# Substitutions in a minibinder against a Nocardia acyltransferase

A tryptophan on a target helix, flanked by alanine, leucine and basic residues, marks this site on 1-acyl-sn-glycerol-3-phosphate acyltransferase from Nocardia. Every structure and binding effect described here is computed rather than measured.

Target sequence: MKPPEVTLENYDAVYDYYRDHRQNLVKAKAAYWLLGRRFQPRVGFATGARKGLRDFISAGRPLLISINHLSEQDPYTVSAAARRSPLRPVIGHTRVLAKHEVFANPKMRNTLDMMGGLPVFRSKDHESNSVNAASERLIDTCAVVMARGDSIALFPEGTCNVVDHTRVLDLGGGIGHIVNRARELGADPVLVSLGLSYGPRPDPAAELSKADVHSASFYFGMPVAELPSQPADIMRVVRDELQAALDGAVAGY

Starting minibinder, 67 residues: MDVKELLTEVLRGNIPVPDDVDPNLAAIIARLSAYPPADREEFLREGLPTSRESSFAAFERDEREDQ

The binder's second and third helices lie against the target helix bearing that tryptophan, Trp33, while its fourth reaches an arginine-rich patch around target Pro89. Each candidate is made from, and compared with, the best design so far, called the template.

## Glutamate 63 to tryptophan

Binder Glu63, in the fourth helix, forms salt bridges with target Arg50 and Arg54. With tryptophan in its place, predicted affinity rises, and the candidate becomes the template.

Trp63 finds no lasting contact, but the binder shifts: its Pro49 meets target Leu25 and Val26, and its Glu46 gains a backbone hydrogen bond to target Arg83. The benefit may come from this repositioning.

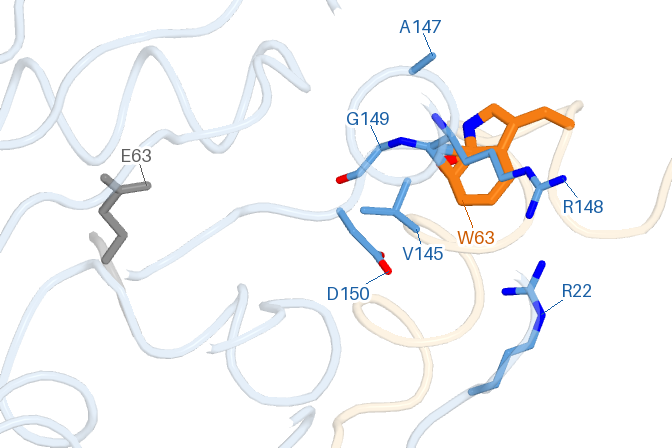
Glutamate 63 (gray) to tryptophan (orange), with the old binder laid onto the new pose and target residues including Arg22, Arg148 and Asp150 in blue. In every panel, a dashed line is a polar contact in that particular model; the text counts only contacts that most of the models share.

## Valine 3 to glutamate

Binder Val3, in the first helix, rests against target Val26. The predicted change in binding with glutamate is essentially none, so the template stays.

Glu3 still touches Val26, hydrogen-bonds to target Asn24 and pairs with target Lys27. These polar contacts may only repay the cost of taking the carboxylate out of water.

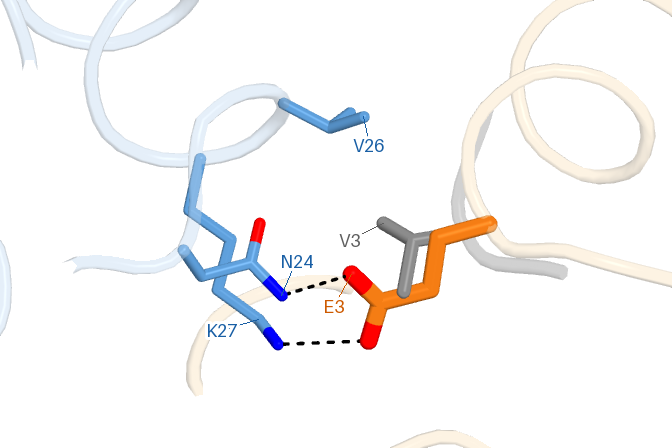
Valine 3 to glutamate, with target Asn24, Val26 and Lys27.

## Phenylalanine 43 to isoleucine

Binder Phe43, in the third helix, lies against target Ala30 and Trp33. Substituting isoleucine loosens the predicted grip severely.

The candidate cannot be placed reliably on the target. A shorter, branched side chain probably fails to fill the space the ring occupies beside Trp33.

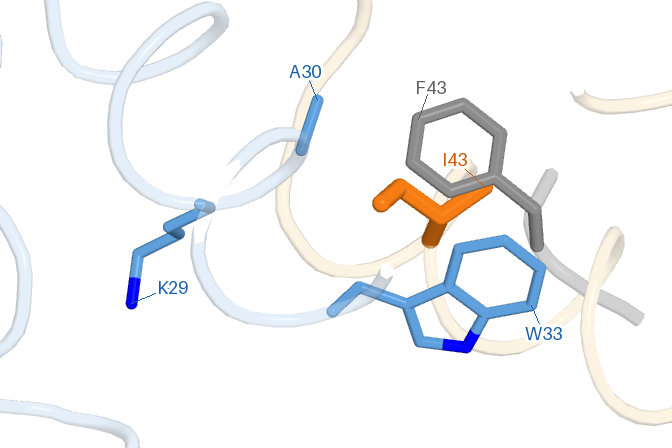
Phenylalanine 43 to isoleucine, with target Lys29, Ala30 and Trp33.

## Isoleucine 28 to methionine

Binder Ile28, in the second helix, contacts target Lys27 and Ala30. I'd call methionine here a heavy loser for predicted binding.

Met28 keeps those neighbours and adds target Ala31, but the pose moves and binder Asn24 leaves target Asn110 and Met114. The longer side chain may disturb how this helix seats.

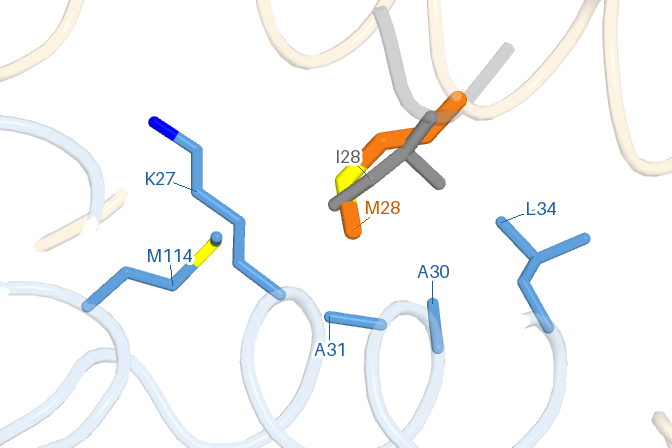
Isoleucine 28 to methionine, with target Lys27, Ala30, Ala31, Leu34 and Met114.

## Leucine 48 to proline

Binder Leu48, in the loop after the third helix, only grazes target Val26 and Lys29. It would seem that proline leaves predicted affinity far lower.

Pro48 settles against target Leu25 and Val26, yet the binder shifts, its Pro49 leaves Val26, and its Glu53 loses a salt bridge to target Lys29. Consecutive prolines may force an unsuitable loop shape.

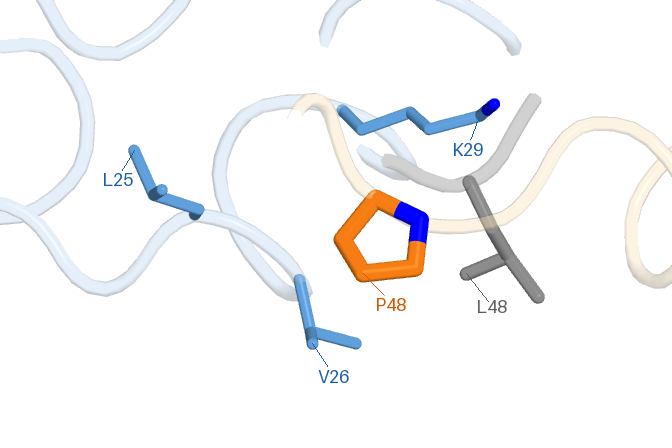
Leucine 48 to proline, with target Leu25, Val26 and Lys29.

## Phenylalanine 43 to valine

This candidate returns to binder Phe43, the ring against target Ala30 and Trp33. With valine there, computed affinity falls steeply.

As with isoleucine, no dependable binding arrangement emerges. Hydrophobicity alone appears insufficient: the ring's size or flat face probably matters, and both replacements are beta-branched, which helices tend to disfavor.

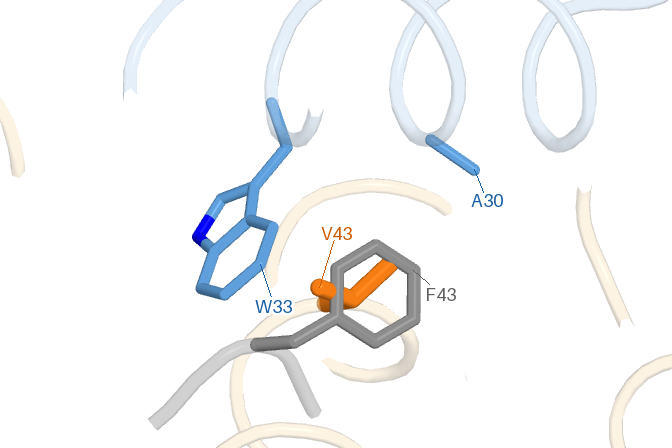
Phenylalanine 43 to valine, with target Ala30 and Trp33.

## Glycine 47 to methionine

Binder Gly47, in a loop, brushes target Lys29, Ala30, Trp33 and Arg83. The expected change in binding with methionine is a decrease.

Met47 reaches target Val26, but the binder moves and its Asn24 loses target Asn110 and Met114. There may be little room for a side chain here, or the turn may need glycine's flexibility.

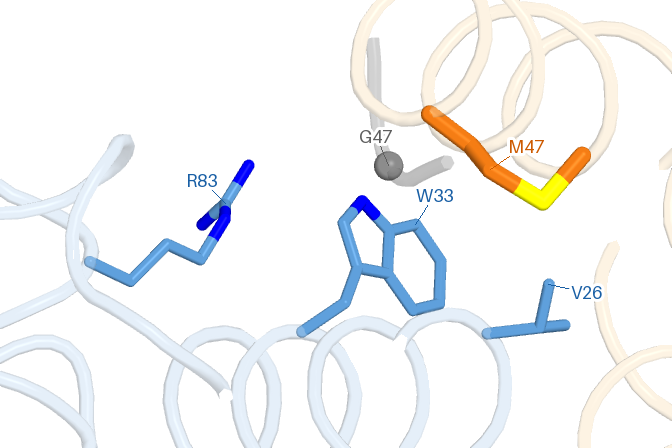
Glycine 47 to methionine, with target Val26, Trp33 and Arg83.

## Glutamate 42 to alanine and alanine 58 to glutamate

Binder Glu42, in the third helix, pairs with target Arg37, while Ala58, in the fourth, has no regular partner. Exchanging their residue types loosens the modelled grip.

Ala42 only skims target Trp33, and Glu58 makes no stable contact. The missing salt bridge is a possible cause, but the glutamate 3 candidate loses it without penalty, and neither substitution is tested alone.

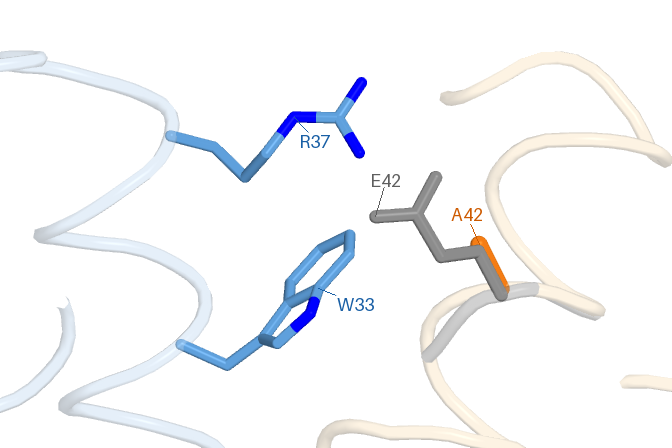
Glutamate 42 to alanine, with target Trp33 and Arg37.

## Arginine 64 to tryptophan

Binder Arg64, in the fourth helix, has only a glancing contact with target Arg22. I'd call tryptophan here a major loss for predicted binding.

Trp64 scarcely reaches target Arg88. The pose shifts and the backbone hydrogen bond between binder Glu46 and target Arg83 disappears, though the contacts do not explain so large a drop.

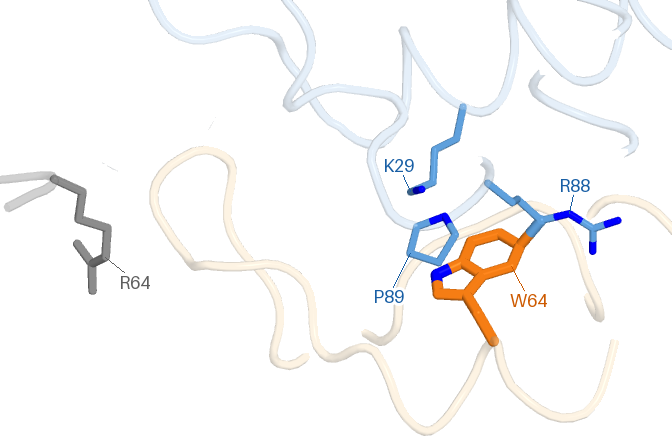
Arginine 64 to tryptophan, with the old binder laid onto the new pose beside target Lys29, Arg88 and Pro89.

## Asparagine 24 to aspartate and proline 49 to glycine

Binder Asn24, in the second helix, hydrogen-bonds to the backbone of target Asn110 and touches Met114. The binder's loop residue Pro49 rests on target Leu25, Val26 and Lys29. Aspartate and glycine together seem to leave predicted affinity much lower.

In a shifted pose, Asp24 pairs with target Lys27, hydrogen-bonds to Asn110 and retains Met114, while Gly49 holds no contact. Lost packing and a floppier loop are plausible causes, but the aspartate may contribute too.

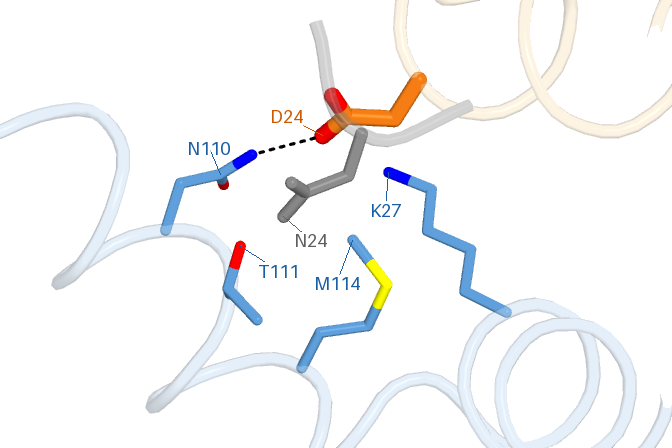
Asparagine 24 to aspartate, with target Lys27, Asn110, Thr111 and Met114.

## Glutamate 46 to phenylalanine and serine 55 to alanine

Binder Glu46, in the third helix, has a backbone hydrogen bond to target Arg83, while Ser55, in the fourth, has no consistent contact in the template. With phenylalanine and alanine respectively, predicted affinity rises. This becomes the template, with Trp63 retained.

Phe46 merely grazes target Arg88, whereas Ala55 nestles against Arg88 and Pro89. The binder shifts, bringing its Arg52 onto Pro89 as well. Alanine's small, helix-favoring side chain may help the helix seat, although the credit belongs to the pair.

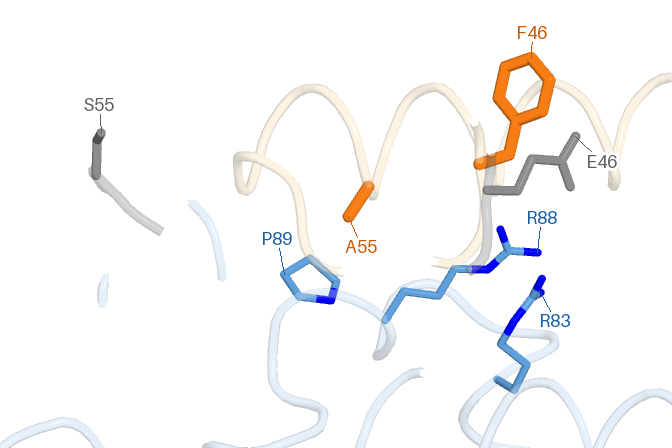
Glutamate 46 to phenylalanine and serine 55 to alanine, with target Arg83, Arg88 and Pro89.

## Isoleucine 28 to tryptophan

Binder Ile28 still sits against target Lys27 and Ala30. The computed change in binding with tryptophan is a large decrease.

No trustworthy pose results. Together with the methionine candidate, this suggests a space that fits compact isoleucine and accommodates longer or bulkier side chains poorly.

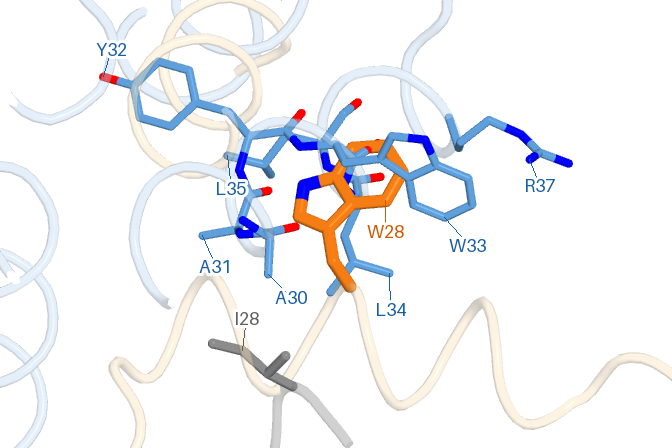
Isoleucine 28 to tryptophan, laid onto the template's pose, with target residues including Ala30, Ala31, Trp33 and Leu34.

## Arginine 52 to isoleucine

Binder Arg52, in the fourth helix, hydrogen-bonds to the backbone of target Ile57 and Ser58 and lies along Ile57 and Pro89. Changing it to isoleucine greatly loosens the predicted grip.

Ile52 makes only faint contact with those residues. The position probably needs arginine's reach and hydrogen-bond donors, which isoleucine lacks.

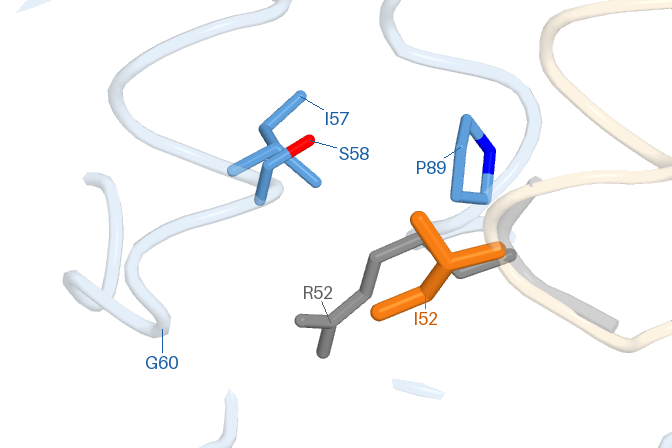
Arginine 52 to isoleucine, with target Ile57, Ser58, Gly60 and Pro89.

## Aspartate 39 to tryptophan

Binder Asp39, in the third helix, forms a salt bridge with target Arg37. I'd call tryptophan a loser by a wide margin for modelled binding.

The binder's placement becomes uncertain. Removing the charge partner of Arg37, adding bulk beside it, or both could be responsible.

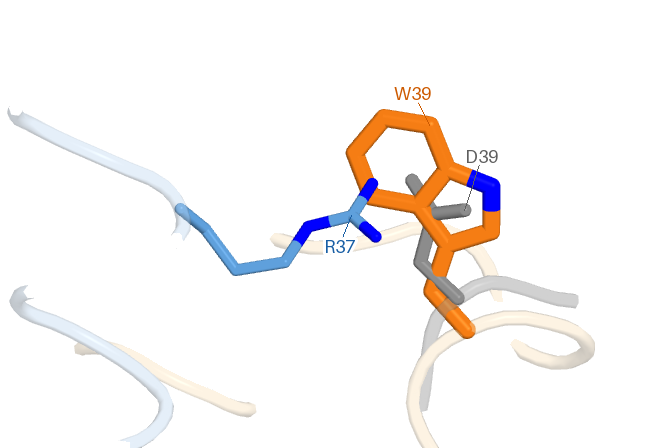
Aspartate 39 to tryptophan, with target Arg37.

## Tyrosine 35 to leucine

Binder Tyr35, in the loop between the second and third helices, leans on target Trp33 and Arg37. It would seem that leucine leaves predicted affinity higher, and the substitution is carried forward.

Leu35 keeps the same partners, while binder Asp39 now also presses against target Arg37 and binder Leu48 against target Lys29. The smaller nonpolar side chain may let the surrounding surfaces fit more closely.

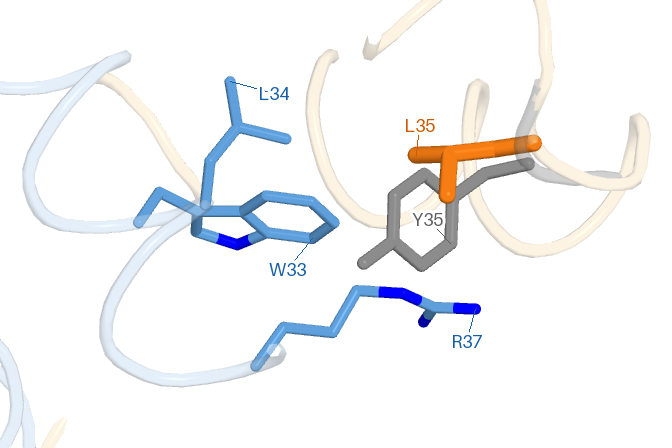
Tyrosine 35 to leucine, with target Trp33, Leu34 and Arg37.

## The design and its interface

The best design combines tyrosine 35 to leucine, glutamate 46 to phenylalanine, serine 55 to alanine and glutamate 63 to tryptophan. It is predicted to bind far better than the start, with a confidently modelled interface.

Final sequence: MDVKELLTEVLRGNIPVPDDVDPNLAAIIARLSALPPADREEFLRFGLPTSRESAFAAFERDWREDQ

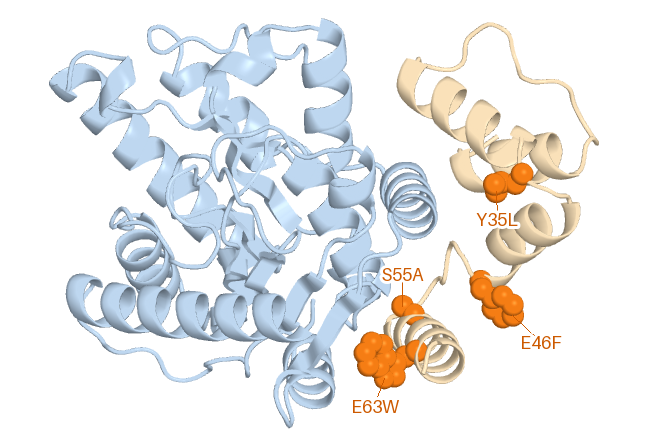
The final complex, with the target pale blue, the binder pale orange and side chains that differ from the start as orange spheres.

Along the target helix from Val26 to Arg37, the predictions favor closely fitted nonpolar binder residues: aromatic Phe43 against target Ala30 and Trp33, compact Ile28 against Lys27 and Ala30, and Leu35 against Trp33 and Arg37. At the edges, binder Asp39 and Asp22 offer negative charge to target Arg37 and Lys27, and binder Asn24 hydrogen-bonds to target Asn110.

Around target Pro89, they favor a long hydrogen-bond donor at binder position 52 and small Ala55, tested only alongside Phe46. Binder Phe56 and Phe59 supply packing, and Glu60, Asp62 and Asp66 pair with target arginines, though no candidate tests these positions. In the final model, binder Trp63 lies against target Phe45 and Arg50.

The predictions argue against shrinking binder Phe43, lengthening Ile28, replacing Arg52 with isoleucine, putting tryptophan at 39 or 64, or disturbing the Gly47–Leu48–Pro49 loop. They favor preserving the fit of the whole interface over gaining a local contact at its expense.